# A helical minibinder against tRNA-specific adenosine deaminase

The target was tRNA-specific adenosine deaminase from Alphaproteobacteria, an enzyme that converts adenosine to inosine in transfer RNA.

Target sequence: MEMALEEARAAEERGEVPIGAVVVVDDIAVSRSGNRTRELKDVTAHAEIAAIRLACEALGQERLVGADLYVTLEPCTMCAAAISFARIRRLYYGAEDPKGGAVDNGVRFYGQPTCHHAPEVYSGFNEVQSADLLRKFFSQRREAP

Starting minibinder, 64 residues: SSEDAREAFLRMAKETIKALKKRGKKNAVKAVRTMIESAEEADPKRMPAFPRIMRKIVRRAEKQ

Nothing was measured in a laboratory: the structures came from a predictive model, and each effect was judged by how it rated the interface.

The binder rested its second and third helices against the target. Helix 2 followed the target strand from Ile28 to Arg32. Helix 3 reached from the target's acidic loop at Asp26 and Asp27, across Ile28, to the end of a target helix at Ala58 and Leu59. A script chose the edits, all in the binder, and each candidate was compared with the parent sequence, the best design up to that point.

## 1. Positions 46, 49, 56 and 60

The first candidate changed arginine 46 to methionine, alanine 49 to arginine, lysine 56 to isoleucine and arginine 60 to asparagine. Arg46 had formed a salt bridge with target Asp27, while Ala49 grazed target Ile28. Lys56 and Arg60 both lay against target Leu59, with Lys56 also hydrogen-bonding to target Gln61.

The edits were predicted to strengthen binding and were kept. Arg49 took over the bonds to the acidic loop, Met46 still covered target Asp27, and Ile56 retained only target Leu59. Asn60 hydrogen-bonded to the backbone of target Glu57 and Ala58. Helix ends expose carbonyl oxygens, so an amide donor plausibly suited this spot.

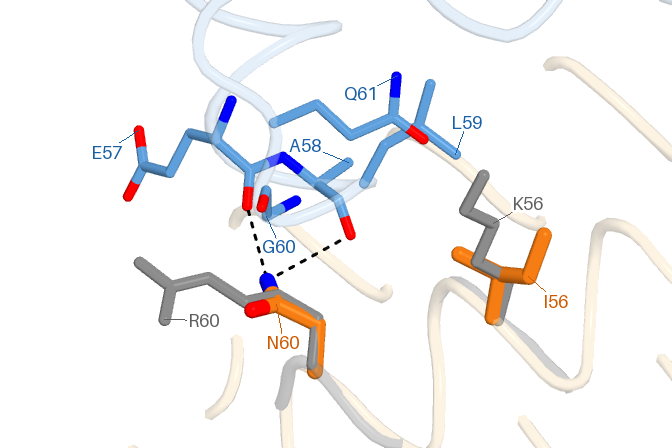
Arginine 60 to asparagine and lysine 56 to isoleucine, with old side chains gray, new ones orange and target Glu57 to Gln61 blue. The close-ups each come from a single predicted structure, whose polar contacts are dashed; the discussion ignores those that don't recur across predictions.

## 2. Positions 31 and 38

Next came alanine 31 to valine and serine 38 to aspartate. Ala31 had scarcely reached target Val30 and Ala58, and Ser38 hydrogen-bonded to the backbone of target Ala29.

The predicted effect was positive, and this became the parent sequence. Val31 settled against both target residues, while Asp38 preserved the backbone bond. Fuller hydrophobic packing may have helped, as may a carboxylate's strength as an acceptor.

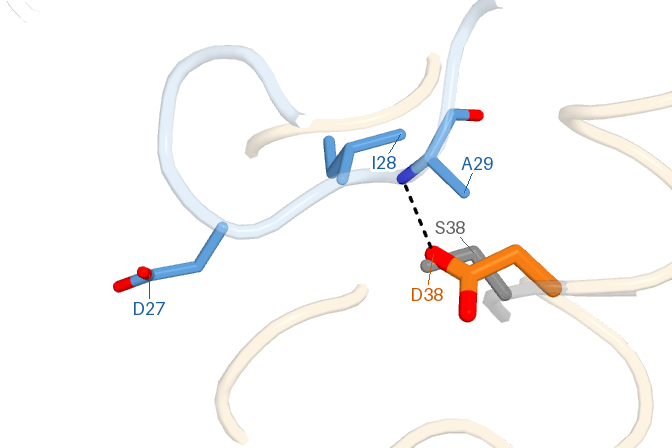
Serine 38 to aspartate beside target Asp27, Ile28 and Ala29.

## 3. Positions 40 and 57

This candidate paired glutamate 40 to arginine with isoleucine 57 to valine. Glu40 had no lasting partner, and Ile57 brushed target Ala58 and Leu59.

The pair was predicted to destabilize the complex greatly and was dropped. Val57 met target Ala58, but the binder shifted and its Glu37 lost a salt bridge to target Arg32. Arg40 stayed clear of the target, so the contacts did not explain the shift.

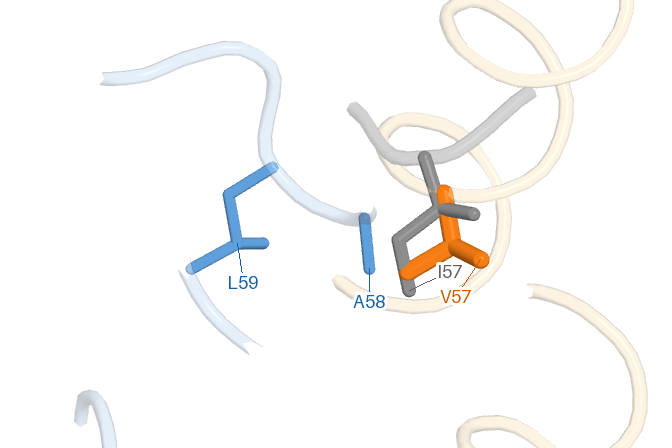
Isoleucine 57 to valine near target Ala58 and Leu59.

## 4. Positions 37, 57 and 60

The edits were glutamate 37 to isoleucine, isoleucine 57 to leucine and asparagine 60 to tyrosine. Glu37 had paired with target Arg32, while Ile57 and Asn60 faced the end of the target helix.

Binding was predicted to weaken sharply, and the parent sequence stood. The binder could not be placed reliably, perhaps because a salt bridge and the amide's backbone bonds were removed together.

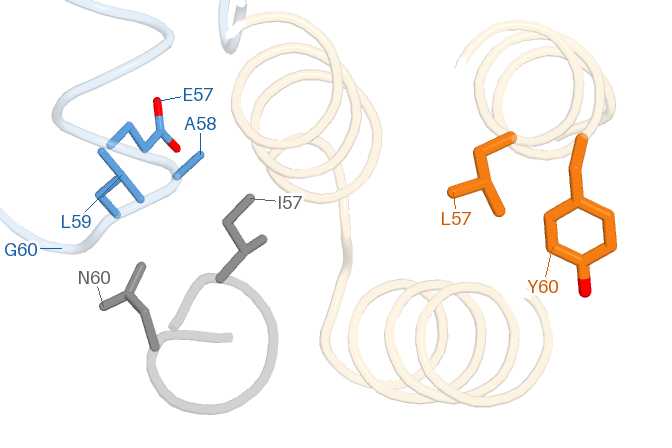
Asparagine 60 to tyrosine and isoleucine 57 to leucine, laid onto the earlier pose beside target Glu57 to Gly60.

## 5. Positions 27 and 56

Asparagine 27 to lysine accompanied isoleucine 56 to tryptophan. Asn27 had touched target Leu54 and hydrogen-bonded to target Glu57, and Ile56 rested on target Leu59.

Predicted to be strongly deleterious, the edits were discarded. No dependable arrangement emerged. Tryptophan may have been too bulky, although the lysine could equally have been responsible.

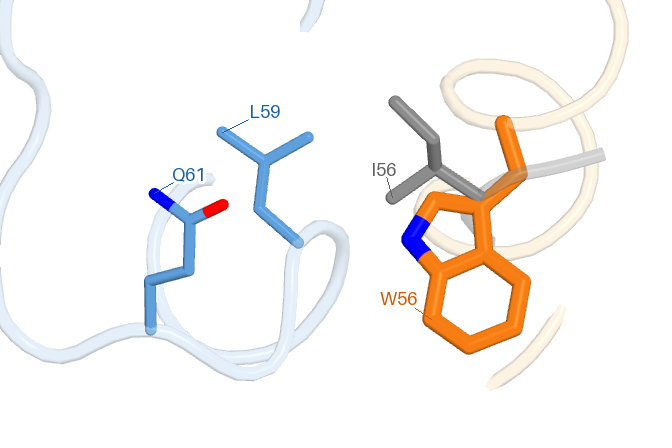
Isoleucine 56 to tryptophan near target Leu59 and Gln61.

## 6. Positions 31 and 50

Here the edits were valine 31 to leucine and phenylalanine 50 to isoleucine. Val31 had nestled against target Val30 and Ala58, and Phe50 against target Ile28.

The predicted effect was large and negative, so neither was kept. The binder's position became uncertain. Both replacements were hydrophobic, which suggested that shape mattered at one site or both.

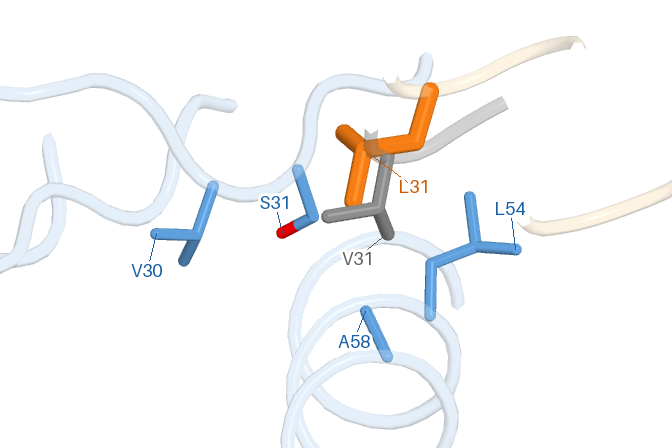
Valine 31 to leucine among target Val30, Ser31, Leu54 and Ala58.

## 7. Positions 38 and 60

Aspartate 38 to proline was combined with asparagine 60 to valine. Both old residues had hydrogen-bonded to the target backbone, the former at Ala29 and the latter at Glu57 and Ala58.

This candidate was predicted to destabilize the complex severely and was set aside. It gave no trustworthy structure. Neither new side chain could hydrogen-bond, and proline may also have distorted helix 2.

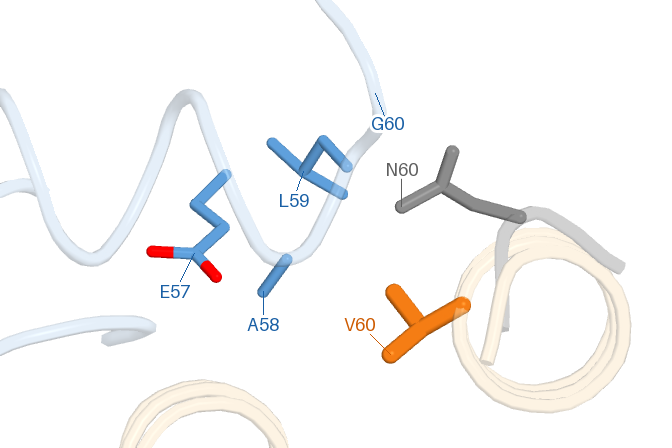
Asparagine 60 to valine, superimposed on the earlier pose beside target Glu57 to Gly60.

## 8. Positions 49, 50 and 53

The candidate changed arginine 49 to glycine, phenylalanine 50 to isoleucine and isoleucine 53 to tryptophan. All had touched target Ile28, with Arg49 also engaging the acidic loop and Ile53 reaching target Val25.

Much weaker binding was predicted, and the edits were rejected. The model found no convincing placement, possibly because the charge pairing and the fit around target Ile28 were disturbed at once.

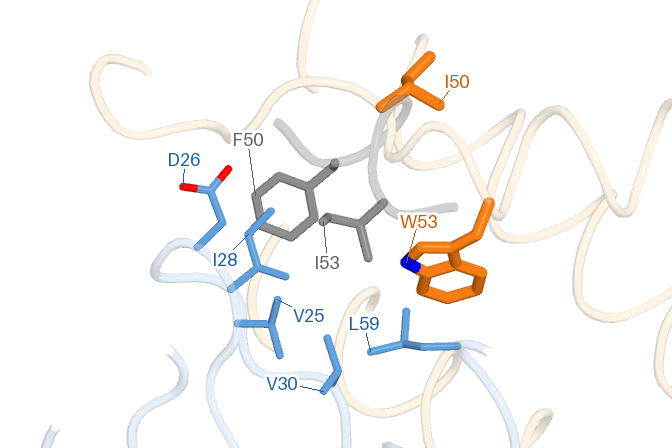
Isoleucine 53 to tryptophan and phenylalanine 50 to isoleucine, laid onto the earlier pose near target Val25, Ile28 and Val30.

## 9. Positions 27 and 53

Asparagine 27 to lysine returned, now with isoleucine 53 to phenylalanine. Asn27 had bonded to target Glu57, and Ile53 lay on target Val25 and Ile28.

The pair was predicted to be highly deleterious and went no further. Docking was again unresolved. A ring at position 53 may have crowded the strand, but Lys27, shared with candidate 5, was also suspect.

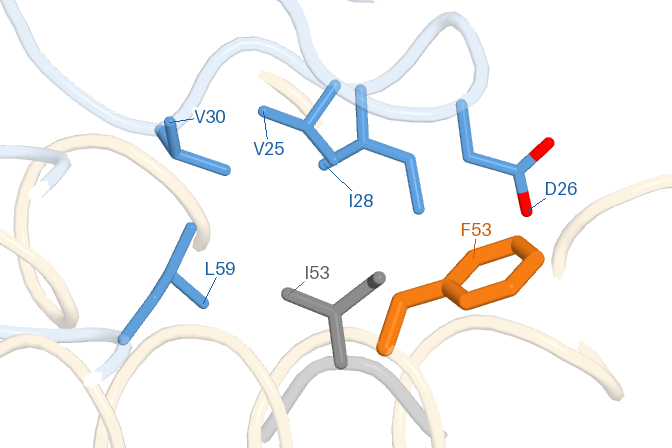
Isoleucine 53 to phenylalanine, overlaid on the earlier pose near target Val25, Ile28 and Leu59.

## 10. Positions 34 and 38

Threonine 34 to glutamate came with aspartate 38 to serine. Thr34 had lain along the target strand from Ala29 to Arg32, and Asp38 bonded to its backbone.

The predicted effect was strongly negative, leaving the parent sequence unchanged. No reliable contacts could be read. Since serine had served at position 38 before, the likelier cause was a long, charged glutamate in threonine's close-fitting place.

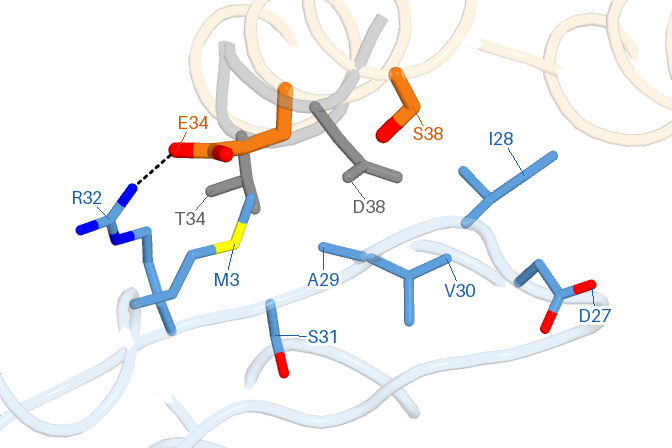
Threonine 34 to glutamate and aspartate 38 to serine beside target Met3 and Asp27 to Arg32.

## 11. Positions 12, 27, 37 and 52

The edits were methionine 12 to alanine, asparagine 27 to alanine, glutamate 37 to aspartate and arginine 52 to lysine. Met12 lay outside the interface, and the others had bonded to target Glu57, Arg32 and Asp26, respectively.

Together they were predicted to weaken binding greatly, and none was retained. The binder had no well-defined seat. Aspartate may have fallen short of target Arg32, or losing Met12 may have loosened the binder's fold.

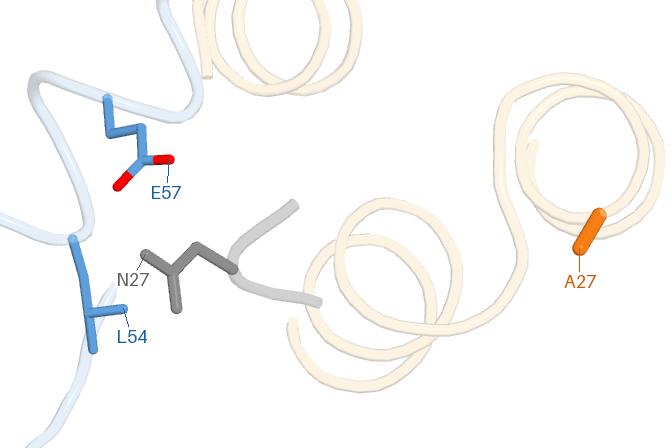
Asparagine 27 to alanine, laid onto the earlier pose beside target Leu54 and Glu57.

## 12. Positions 2, 23, 50 and 56

This candidate changed serine 2 to glycine, arginine 23 to leucine, phenylalanine 50 to tyrosine and isoleucine 56 to lysine. Ser2 and Arg23 had no steady target partners, whereas Phe50 touched target Ile28 and Ile56 target Leu59.

The set was predicted to stabilize the complex and was carried forward. Tyr50 kept a ring on target Ile28, and the restored Lys56 lay on target Leu59 while regaining its hydrogen bond to target Gln61. That bond may have contributed, though no edit was tested alone.

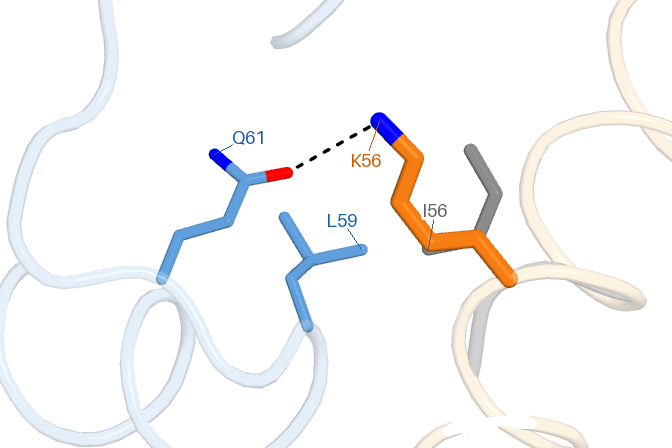
Isoleucine 56 to lysine beside target Leu59 and Gln61.

## 13. Positions 8, 32 and 57

Alanine 8 to arginine and valine 32 to leucine joined isoleucine 57 to valine. Only Ile57 had contacted the target, at Ala58 and Leu59.

Predicted to be beneficial, this candidate became the parent sequence. Val57 only skimmed the target, Arg8 and Leu32 stayed off it, and binder Lys30 gained contact with target Leu54. The helices may have settled differently, but the contacts gave no clear explanation. The result cast suspicion on Arg40 in candidate 3, which had also carried Val57.

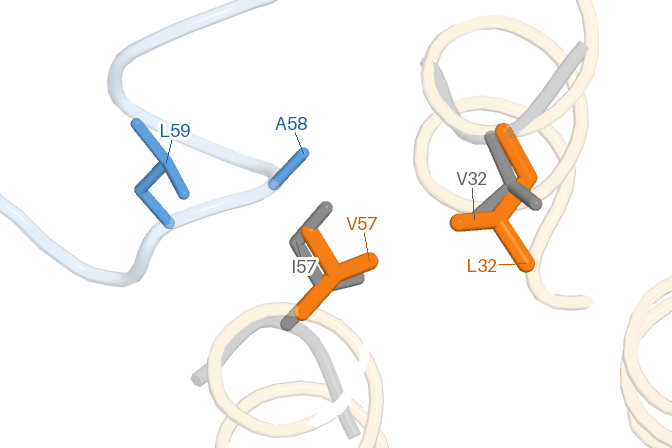
Isoleucine 57 to valine and valine 32 to leucine, with target Ala58 and Leu59.

## 14. Positions 27, 46 and 60

The edits were asparagine 27 to tyrosine, methionine 46 to asparagine and asparagine 60 to histidine. Both asparagines had hydrogen-bonded to the target helix, and Met46 covered target Asp27.

Binding was predicted to weaken, so the parent sequence remained. Tyr27 lost the bond to target Glu57, and His60 lost that to target Ala58. Asn46 hardly reached the loop, and binder Arg49 lost its salt bridge to target Asp26. Any of these losses could have mattered.

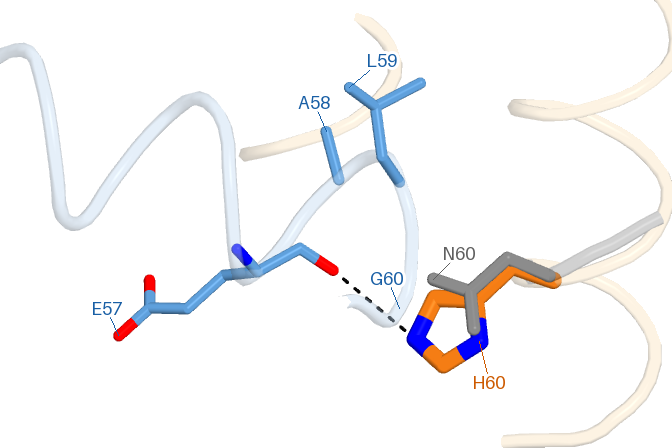
Asparagine 60 to histidine beside target Glu57 to Gly60.

## 15. Positions 27 and 62

Asparagine 27 to alanine was paired with glutamate 62 to leucine. Asn27 had contacted target Leu54 and Glu57, while Glu62 had no regular partner.

The predicted effect was neutral, and the edits were not adopted. Ala27 touched target Glu57 and Ala58 without a hydrogen bond, suggesting that this bond was dispensable.

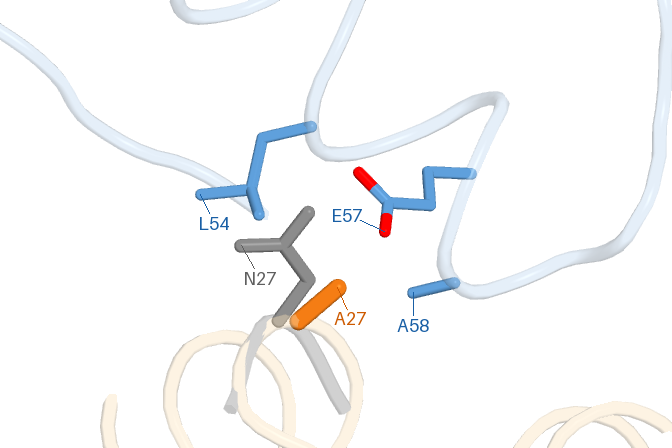
Asparagine 27 to alanine near target Leu54, Glu57 and Ala58.

## 16. Positions 4, 31, 46 and 52

This candidate changed aspartate 4 to alanine, valine 31 to serine, methionine 46 to arginine and arginine 52 to lysine. Asp4 lay outside the interface, Val31 sat among target Val30, Leu54 and Ala58, and Met46 and Arg52 met the acidic loop.

It was predicted to destabilize the complex and was dropped. Ser31 traded packing for a bond to the backbone of target Val30. Arg46 bonded to the loop's backbone, but neither Lys52 nor Arg49 formed a salt bridge with target Asp26, a plausible source of the decline.

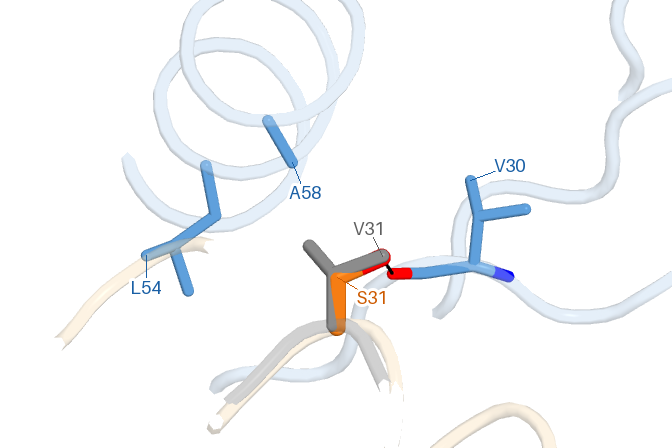
Valine 31 to serine among target Val30, Leu54 and Ala58.

## 17. Positions 46, 49, 52 and 64

The edits were methionine 46 to asparagine, arginine 49 to lysine, arginine 52 to asparagine and glutamine 64 to histidine. The first three residues had engaged the acidic loop, and Gln64 grazed target Glu57.

The combination was predicted to be deleterious and was not kept. Lys49 still paired with target Asp27, but the other new residues made no lasting contact. Losing the salt bridges and backbone bond to target Asp26 probably loosened this edge.

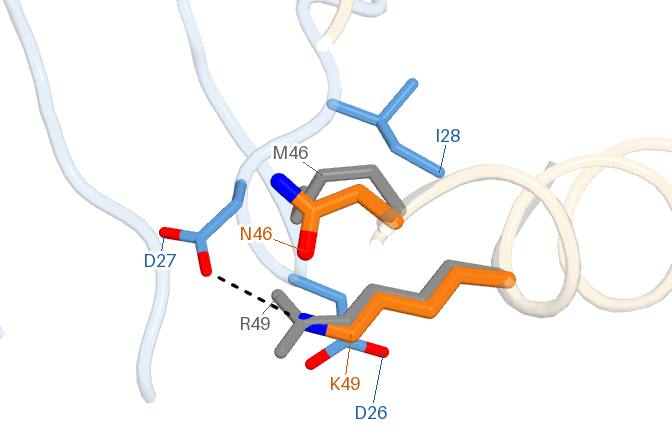
Arginine 49 to lysine and methionine 46 to asparagine near target Asp26 to Ile28, with the old binder laid onto the new pose.

## 18. Positions 21, 27, 50 and 52

Lysine 21 to glutamate came with asparagine 27 to alanine, tyrosine 50 to methionine and arginine 52 to lysine. Lys21 had no steady partner, and the others had met target Glu57, Ile28 and Asp26, respectively.

The predicted effect was negative, and the parent sequence stayed. Ala27 and Lys52 gave up their polar bonds. Met50 still touched target Ile28, although binder Asp38 no longer did. The missing ring may have mattered, or several small losses may have added up.

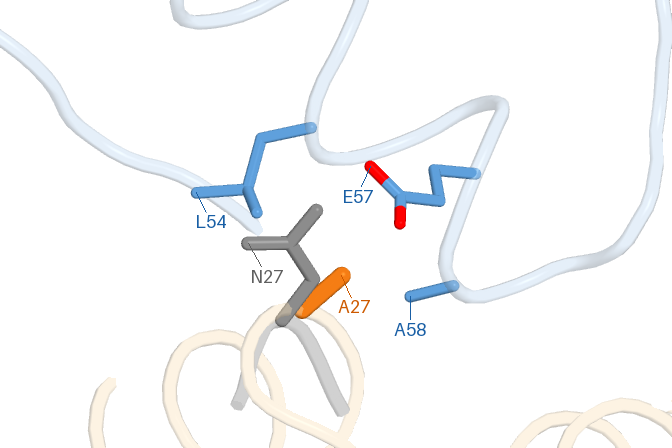
Asparagine 27 to alanine beside target Leu54, Glu57 and Ala58.

## 19. Positions 31, 52 and 57

This candidate combined valine 31 to serine, arginine 52 to lysine and valine 57 to isoleucine. Val31 had lain between the target's strand and helix, Arg52 paired with target Asp26, and Val57 skimmed target Ala58 and Leu59.

The edits were predicted to be neutral and were left out. Ser31 bonded to the backbone of target Val30, Lys52 lost contact, and Ile57 packed more fully, perhaps compensating. Unlike in candidate 16, binder Met46 remained and Arg49 kept its salt bridges.

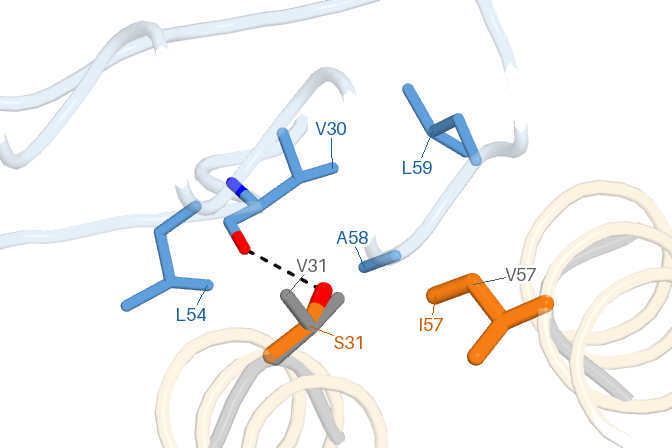
Valine 31 to serine and valine 57 to isoleucine near target Val30, Leu54, Ala58 and Leu59.

## The final design and the target's preferences

The best design was candidate 13, which built on candidates 1, 2 and 12. It was predicted to bind far better than the starting design, with a confidently modelled interface.

Final sequence: SGEDARERFLRMAKETIKALKKLGKKNAVKVLRTMIEDAEEADPKMMPRYPRIMRKVVRNAEKQ

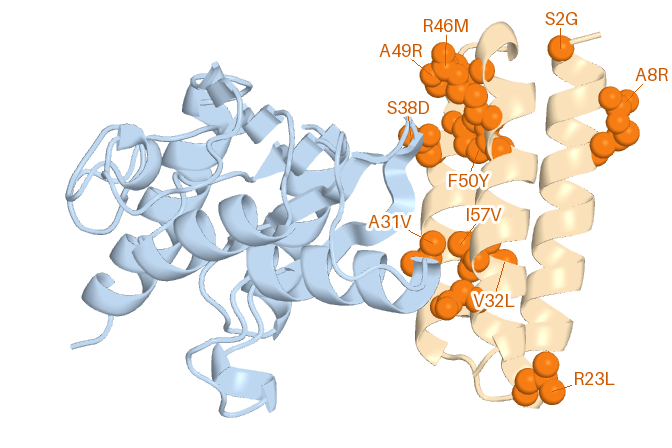
The final complex, with the target pale blue, the binder pale orange and side chains that differ from the start as orange spheres.

The predictions favored a closely fitted, mostly hydrophobic center. Binder Thr34 and Met35 lay along the target strand, Val31 sat between strand and helix, and Ile53 and an aromatic residue at position 50 covered target Ile28.

Around that center, they favored polar groups matched to the target. Binder Asp38 and Asn60 bonded to exposed backbone, Glu37 paired with target Arg32, and Lys56 reached target Gln61. At the acidic loop they favored binder Arg49 alongside Met46, since every candidate that replaced this methionine lost the salt bridge from position 49 to target Asp26 and was predicted to weaken binding. Binder Asn27, Val31 and Arg52 appeared more replaceable.

The predictions disfavored rings at binder position 53, tryptophan at 56, lysine at 27, isoleucine at 50, glutamate at 34, proline at 38, arginine at 40, and replacement of Glu37 or Asn60. Each came with other edits, so these remained cautions rather than separate rules. Overall, the favored binder fitted the strand without extra bulk and kept its bonds to the target's backbone and acidic loop.